The target was a 4Fe-4S ferredoxin-type domain-containing protein from Candidatus Lokiarchaeota.

Target sequence: MNNKEGTFFSPKMKIVEVCHKCRACVYACPVKAIKWGVGEIIVDRFKCAQYVLKKGECFNCVAECHQGAIALEEYELKDGKIKKK

Starting nanobody, numbered sequentially along the chain: QVQLVESGGGSVQAGGSLRLSCAASGSISNINTRAWFRQAPGKGREGVAVIAPRPHYADAVKGRFTISQDNAKNTLYLQMNSLKPEDTAMYYCAASIRYSRDWRKLLPSDYDYWGQGTQVTVSS

A model of the two together, with the target as the first chain:
Amino acid sequence: MNNKEGTFFSPKMKIVEVCHKCRACVYACPVKAIKWGVGEIIVDRFKCAQYVLKKGECFNCVAECHQGAIALEEYELKDGKIKKK
Amino acid sequence: QVQLVESGGGSVQAGGSLRLSCAASGSISNINTRAWFRQAPGKGREGVAVIAPRPHYADAVKGRFTISQDNAKNTLYLQMNSLKPEDTAMYYCAASIRYSRDWRKLLPSDYDYWGQGTQVTVSS
């Protein structure tokens, strides 16, 4: 069974300086694709992509970020590779 | 703080077109959603279109209105085609720091910042 491919929106930390480091985005992710790294989030985009491509969309992490530190950006999963669009 | 200034309103006959603009300035780097709302006299403020992150439209304007943005100019647009008298209203630009799970509902309570409005009048 091949995994779904196509375009999807996935979180990226755009403004580290406004982040309150509350980790709400980490806990909100239904597939645990987000981890707290050194000073910012690290996103397993393949895990994120598999969820979003199956469900159509997901806002869980960004909806919990009340500081606007993370935003959704568009990516493409094609031939097993993910590229920012 | 964020300032939003609408422009491009005016009077037009039914079937005509107008393009609204909303210039954003101030502390805008963490704005994640932007939308157009409208309010006709004696009615509540209703959602028209939103980008978050894809466009979504109220049923009444689907196929006639197009929301877009130019991030280099920090400007939100609403292209309004095939205008009807029912489109007559004060149009407001709105912006929010956060995303809403209910973004397709176009809820005014989801938006932190608002412009002063620009009047659109469509005559028969």
């Amino acid at each position: 069974m091949n995994n779904k491919e196509g375009t999807f929106f996935s979180p990226k930390m755009k403004i580290v300086e406004v982040c309150h480091k509350c980790r709400a985005c980490v806990y909100a992710c239904p597939v645990k694709a987000i981890k707290w790294g050194v000073g910012e989030i690290i996103v397993d985009r393949f895990k994120c992509a598999q969820y979003v491509l199956k469900k159509g969309e997901c806002f869980n992490c960004v909806a919990e970020c009340h500081q606007g530190a993370i935003a959704l950006e568009e990516y493409e999963l094609k031939d097993g590779k993910i590229k920012k669009k | 703080q964020v300032q939003l200034v609408e422009s491009g309103g005016g009077s037009v006959q039914a079937g005509g077109s107008l393009r609204l603009s909303c210039a954003a300035s101030g502390s805008i780097s963490n704005i994640n959603t932007r939308a157009w709302f409208r309010q006709a006299p004696g009615k509540g403020r209703e959602g028209v279109a939103v980008i978050a992150p894809r466009p979504h439209y109220a049923d009444a304007v689907k196929g006639r209105f197009t929301i877009s943005q130019d991030n280099a100019k920090n400007t939100l647009y609403l292209q309004m085609n095939s205008l009807k008298p029912e489109d007559t209203a004060m149009y407001y630009c709105a912006a929010s720091i956060r995303y809403s799970r209910d973004w397709r509902k176009l809820l005014p309570s989801d938006y932190d910042y608002w412009g002063q409005g620009t009047q659109v009048t469509v005559s028969s």

All structures and outcomes described here were computed rather than measured, with each predicted complex scored at its binding interface.

## Candidate 1: R98T

R98, in the binder's CDR3 loop, packed against target H66 and was replaced by threonine. The candidate was inferior to the starting design by the score. It could not be placed reliably on the target, possibly because the short threonine lacked the reach to replace arginine's contact. The starting sequence remained the working design.

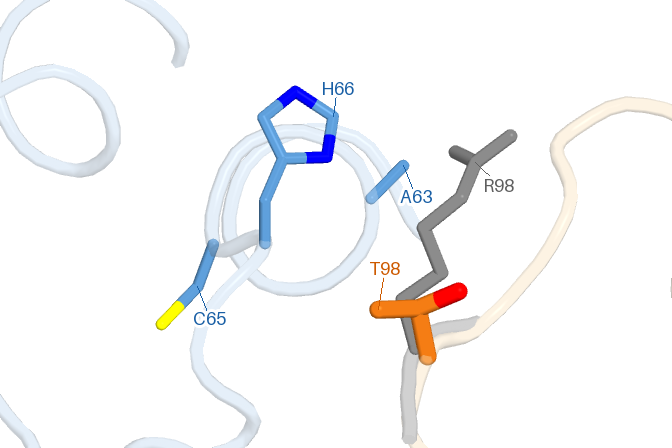
R98T near target A63, C65 and H66, with the old side chain in gray, the new one in orange and target residues in blue. The close-ups each come from a single predicted structure, whose polar contacts are dashed; the text counts only contacts that most of the models share.

## Candidate 2: N32E

In CDR1, N32 formed hydrogen bonds with target K14 and the backbone of target I70. Substituting glutamate was predicted to be severely damaging, and no dependable binding pose emerged. Although a negative charge might seem to suit a nearby lysine, glutamate is longer than asparagine and cannot donate a side-chain hydrogen bond. The site probably needed the amide's particular geometry, and N32 was kept.

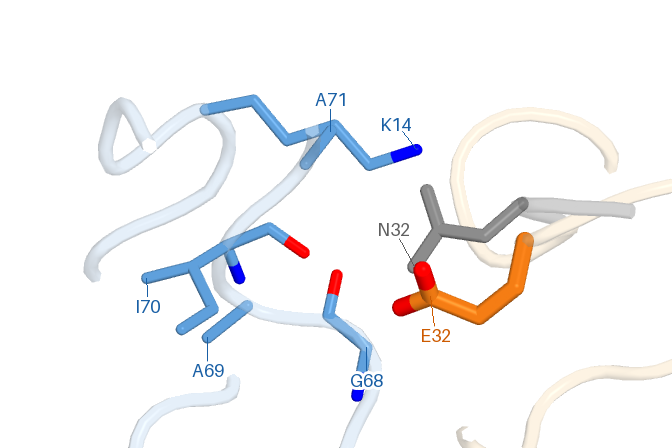
N32E overlaid on the earlier design's pose, near target K14, G68 and I70.

## Candidate 3: H56Y and W103P

H56 in CDR2 had no consistent contact with the target, while W103 in CDR3 packed against target F59. Replacing them with tyrosine and proline, respectively, was predicted to be advantageous, and both substitutions entered the working design.

Y56 packed against target E57 and hydrogen-bonded to it, and P103 retained the contact with F59. Elsewhere in the binder, R54 took over from R104 as the salt-bridge partner of E57, and P53 lost contact with F59. A tyrosine hydroxyl suits a carboxylate, and proline offers a compact nonpolar surface to an aromatic ring, so either substitution could have contributed.

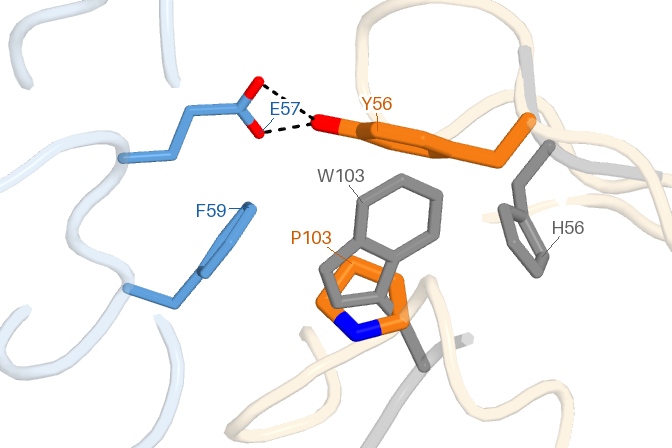
H56Y and W103P with target E57 and F59.

## Candidate 4: R98T

Threonine was introduced at position 98 of the updated working design, where arginine still lay against target H66. This candidate was far inferior by the score and had no well-defined pose. The substitutions at 56 and 103 evidently did not compensate for removing the arginine, which stayed in place.

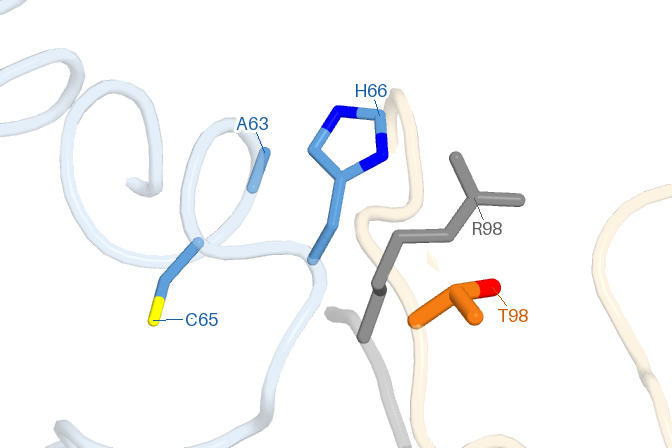
R98T superimposed on the earlier design's pose, beside target A63, C65 and H66.

## Candidate 5: P55A

P55 lay in CDR2, between two residues that contacted the target, but made no lasting contact itself. Alanine was predicted to be tolerated, with essentially no change in the score. A55 also stayed clear of the target, suggesting that the loop did not depend on proline's rigidity here. The substitution was not adopted.

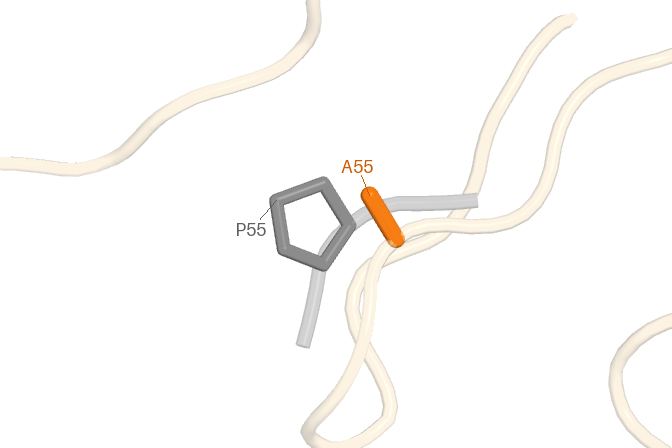
P55A, with no target residue close enough to be drawn.

## Candidate 6: Y99F

Y99 in CDR3 packed against target V62, A71 and L72 and hydrogen-bonded to the backbone of L72. Phenylalanine at this position was predicted to be highly damaging, leaving the binding pose uncertain. Because the substitution preserved the ring and removed only the hydroxyl, it pointed to that hydrogen bond as a likely anchor within an otherwise nonpolar patch. Tyrosine was retained.

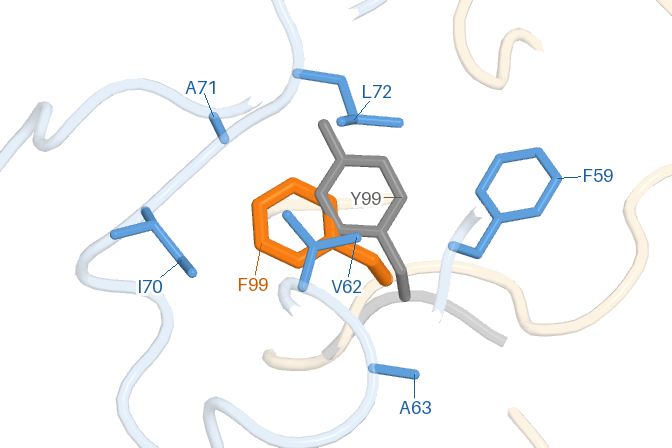
Y99F overlaid on the earlier design's pose, among target F59, V62, A71 and L72.

## Candidate 7: I97D

I97 in CDR3, which rested against target Q67, was changed to aspartate. By the score, the candidate was markedly inferior and was discarded. No reliable pose was found. Aspartate offers little nonpolar surface for packing, and partly burying its charge may have carried an additional cost.

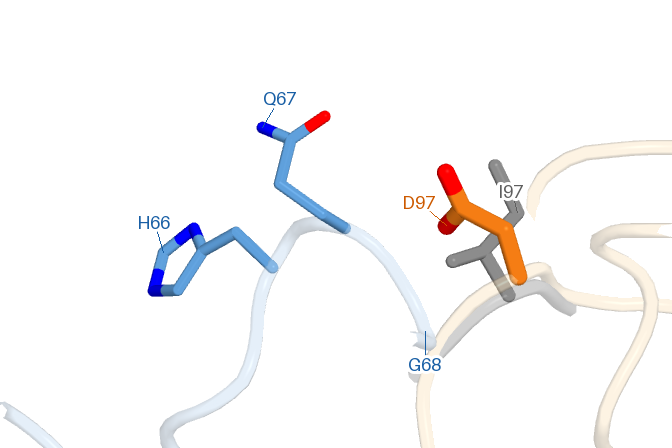
I97D superimposed on the earlier design's pose, near target H66, Q67 and G68.

## Candidate 8: I97R

The same isoleucine, packed against target Q67, was next replaced by arginine. The candidate was superior by the score and became the working design. R97 preserved the contact with Q67, and binder N32 gained a hydrogen bond to the backbone of target G68.

Arginine's long aliphatic stem can pack like a hydrophobic residue while its charged tip remains in water. This may explain why it suited the site when aspartate did not, although part of the benefit may have come indirectly through CDR1.

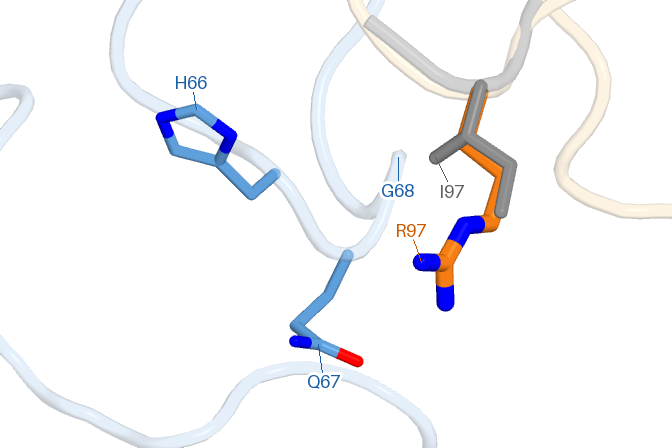
I97R beside target H66, Q67 and G68.

## Candidate 9: Y56F and R98N

Y56 packed against and hydrogen-bonded to target E57, and R98 contacted target H66. Changing them to phenylalanine and asparagine was predicted to be strongly damaging, and neither substitution was kept. The model gave no trustworthy pose. Phenylalanine lacked the hydroxyl for bonding to E57, and asparagine shortened the side chain at 98, but the two effects could not be separated.

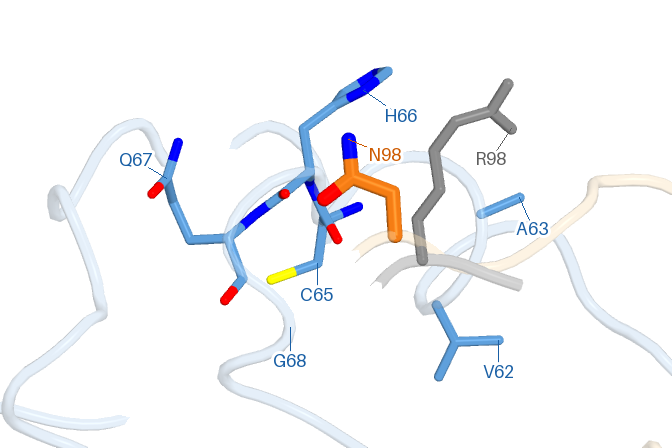
R98N overlaid on the earlier design's pose, near target A63, H66 and Q67.

## Candidate 10: I31D and R54N

I31 in CDR1 only grazed target K14, whereas R54 in CDR2 packed against target F9 and formed a salt bridge with target E57. The candidate carrying aspartate and asparagine at these positions was far inferior by the score and was set aside. Its placement on the target was unresolved. Losing arginine's reach and charge was a plausible cause, though the new charge in CDR1 could also have been responsible.

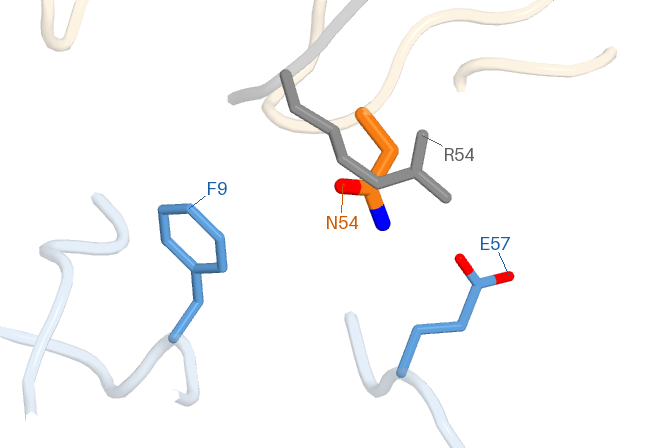
R54N with target F9 and E57.

## Candidate 11: S29Y and Y99T

S29 in CDR1 hydrogen-bonded through its backbone to target K14. Y99 lay against target F59, V62, A71 and L72 and bonded to the L72 backbone. Tyrosine at 29 together with threonine at 99 was predicted to be very damaging, so the working design was unchanged.

Y29 packed against target I15 and V18 in place of the bond to K14, while T99 touched only F59 and V62. Binder R98 gained a hydrogen bond to the backbone of target A63, and R97 lost contact with target Q67. Threonine's hydroxyl was probably on too short a side chain to reach L72, although S29Y may have shared in the loss.

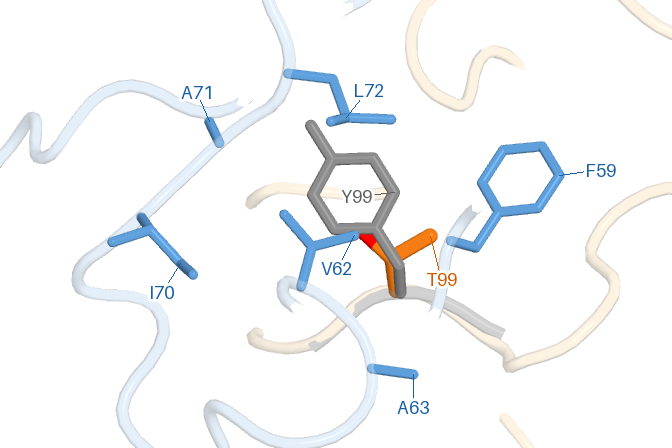
Y99T among target F59, V62, A71 and L72.

## Candidate 12: R98T

R98, still packed against target H66, was replaced by threonine in the design that now carried R97. The result was much inferior by the score and was not carried forward. T98 contacted target G68 instead of H66, and R97 no longer lay against target Q67. The shift suggested that shortening residue 98 had altered how this stretch of CDR3 sat on the target.

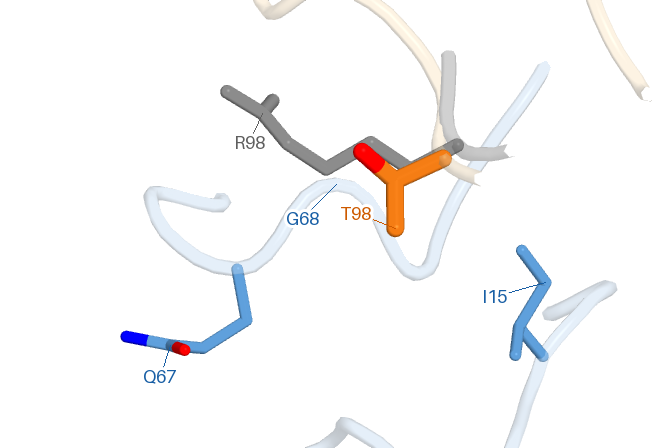
R98T near target I15, Q67 and G68, with the old binder overlaid on the new pose.

## Candidate 13: P55A

Alanine was again substituted for P55, which still had no persistent contact with the target. The change was predicted to be tolerated, scoring about level with the working design. A55 made no steady contact either, consistent with a position outside the binding surface. Proline remained in the working design.

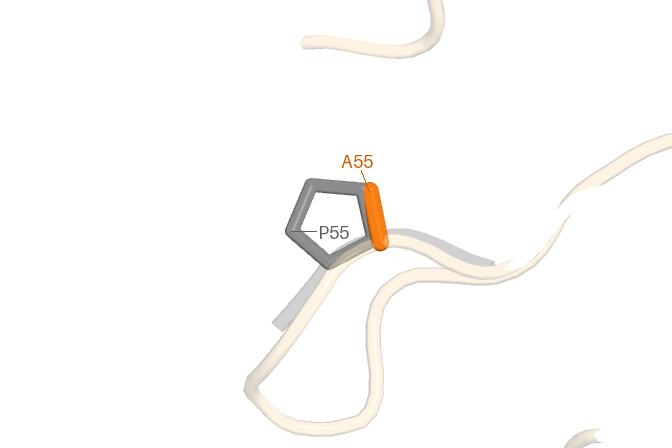
P55A, with no target residue near enough to appear.

## Candidate 14: R98W and Y99W

R98 contacted target H66, and Y99 packed against target F59, V62, A71 and L72 while bonding to the L72 backbone. Placing tryptophan at both positions was predicted to be severely damaging, and the pair was rejected. No convincing pose was obtained. Two adjacent indole rings may have crowded the site, and tryptophan could not place a hydrogen-bonding group where tyrosine's hydroxyl had been.

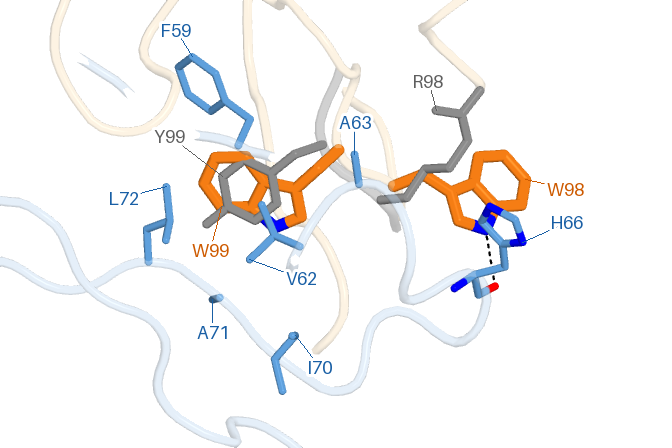
R98W and Y99W with target F59, V62, H66, A71 and L72.

## Candidate 15: P55A, R98T, D102E and D112N

Of the four binder residues changed here, only R98 had a steady contact, with target H66. P55 in CDR2 and D102 and D112 in CDR3 had none. The combination was superior by the score, and all four substitutions passed into the working design.

T98 packed against target A63, while A55, E102 and N112 made no regular contacts. Binder R54 lost its salt bridge with target E57. These contacts did not explain the gain, since R98T alone had been damaging in every background tested and P55A alone had been neutral. The accompanying substitutions may have reshaped the loops enough to accommodate threonine, but no single change could be credited.

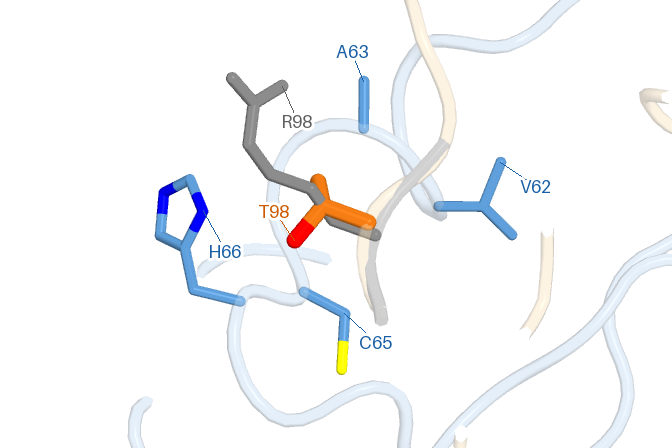
R98T beside target V62, A63, C65 and H66.

## Candidate 16: I31L, R97P, R101F and R104N

I31 lightly touched target K14, and R97 packed against target Q67. In CDR3, R101 hydrogen-bonded to target N60, lay against A63 and E64, and formed a salt bridge with E64. R104 was once more paired with target E57. Together, the four substitutions were predicted to be highly damaging, and none was kept.

The candidate had no reliable pose. Removing three arginines eliminated the binder's salt-bridge partners for both glutamates, and proline may also have distorted CDR3. Their individual contributions remained unknown.

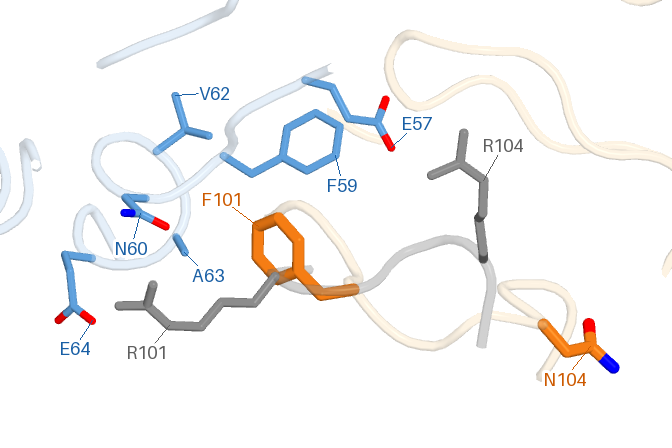
R101F and R104N near target E57, F59, N60 and E64.

## Candidate 17: P103Y

P103, which packed against target F59, was replaced by tyrosine. The candidate was inferior by the score, so proline stayed. Y103 made no stable contact, and binder T98 lost its contact with target A63, although N32 gained packing against target A71 and Y99 against F59.

Size alone was an unlikely explanation, because tryptophan had reached F59 from this position in the starting design. Proline may instead have held the current loop in a shape that tyrosine did not maintain.

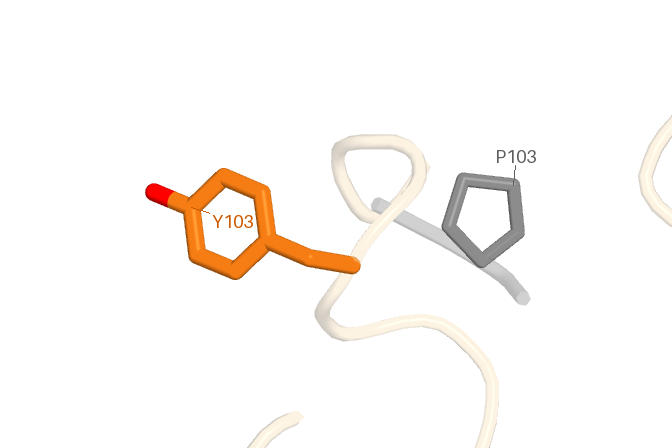
P103Y with the old binder overlaid on the new pose and no target residue close enough to be drawn.

## Candidate 18: N30I and Y99R

N30 in CDR1 hydrogen-bonded to the backbone of target Q67 and packed against G68. Y99 contacted target V62, A71 and L72 and bonded to the L72 backbone. With isoleucine and arginine in their places, the candidate was far inferior by the score and was dropped. Its pose was indeterminate. Isoleucine could not supply a side-chain hydrogen bond, and arginine brought a charge to a nonpolar patch, so either could have caused the loss.

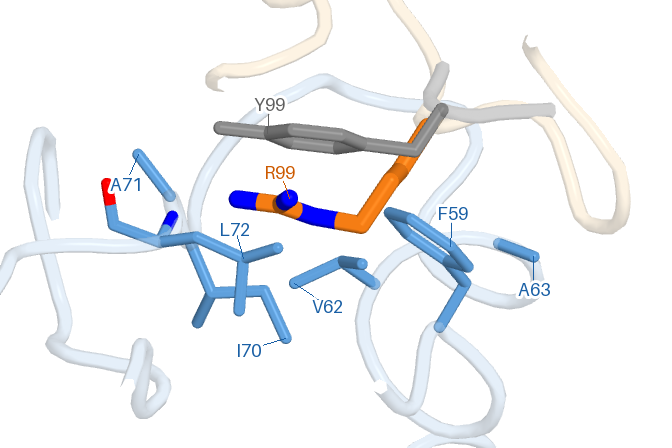
Y99R superimposed on the earlier design's pose, among target V62, A71 and L72.

## Candidate 19: N30S, A52G, Y99R and P103K

N30 engaged target Q67 and G68, and Y99 occupied the patch at target V62, A71 and L72. A52 in CDR2 brushed target F59, against which P103 packed. The four substitutions were jointly predicted to be strongly damaging and were not adopted.

The complex could not be modelled with confidence. Arginine and lysine placed charges beside nonpolar residues, serine shortened a hydrogen-bonding side chain, and glycine may have loosened CDR2. No one cause was isolated, but the result agreed with every other candidate that replaced Y99.

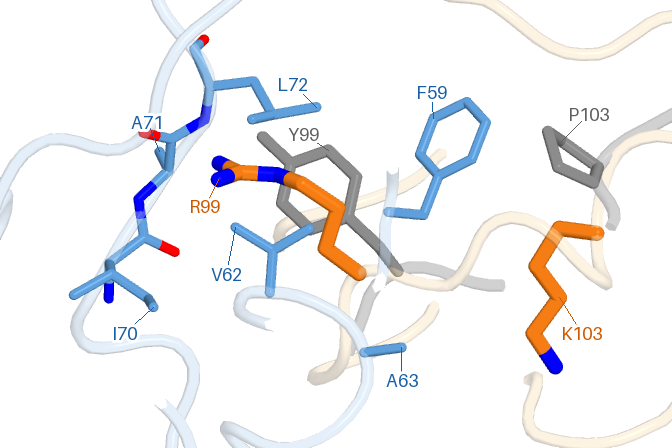
Y99R and P103K overlaid on the earlier design's pose, near target F59, V62, A71 and L72.

## What the predictions favored

The best design was candidate 15, which carried P55A, H56Y, I97R, R98T, D102E, W103P and D112N. It was far superior to the starting design by the score, and its interface was predicted with confidence.

Final sequence: QVQLVESGGGSVQAGGSLRLSCAASGSISNINTRAWFRQAPGKGREGVAVIAPRAYYADAVKGRFTISQDNAKNTLYLQMNSLKPEDTAMYYCAASRTYSREPRKLLPSDYNYWGQGTQVTVSS

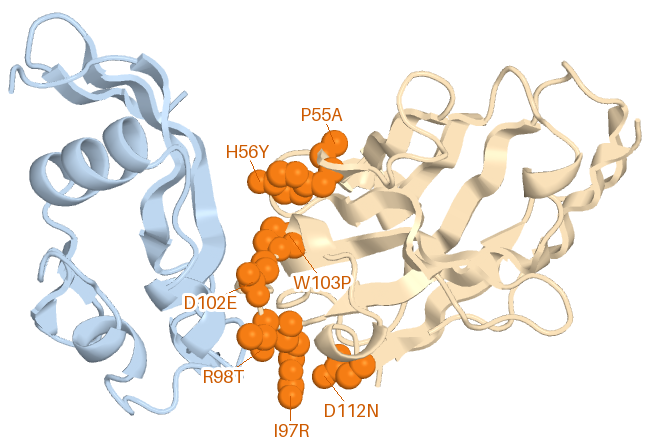
The final complex, with the target in pale blue, the binder in pale orange and side chains that differ from the start as orange spheres.

The predictions most clearly favored tyrosine at binder position 99, with its ring against target V62, A71 and L72 and its hydroxyl within reach of the L72 backbone. They also favored asparagine at 32, bonded to target K14 and the backbones of G68 and I70. N30 made a similar bond to the target Q67 backbone, though it was never changed alone.

Around this core, the preferred binder met target E57 with Y56 and R104, and target N60 and E64 with R101. Binder P53 and R54 covered target F9, and P103 packed against target F59. Support for most of these residues came from modelled contacts and combined substitutions. At position 97, arginine was preferred to isoleucine against target Q67. Position 98 depended on context, with threonine favored only in the company of P55A, D102E and D112N.

The predictions argued against removing the hydroxyl of Y99, placing glutamate at 32 or aspartate at 97, introducing R98T alone, or exchanging P103 for tyrosine. Overall, they favored a binder that combined close nonpolar packing with well-placed hydrogen bonds to the target backbone and kept arginines opposite the target's glutamates.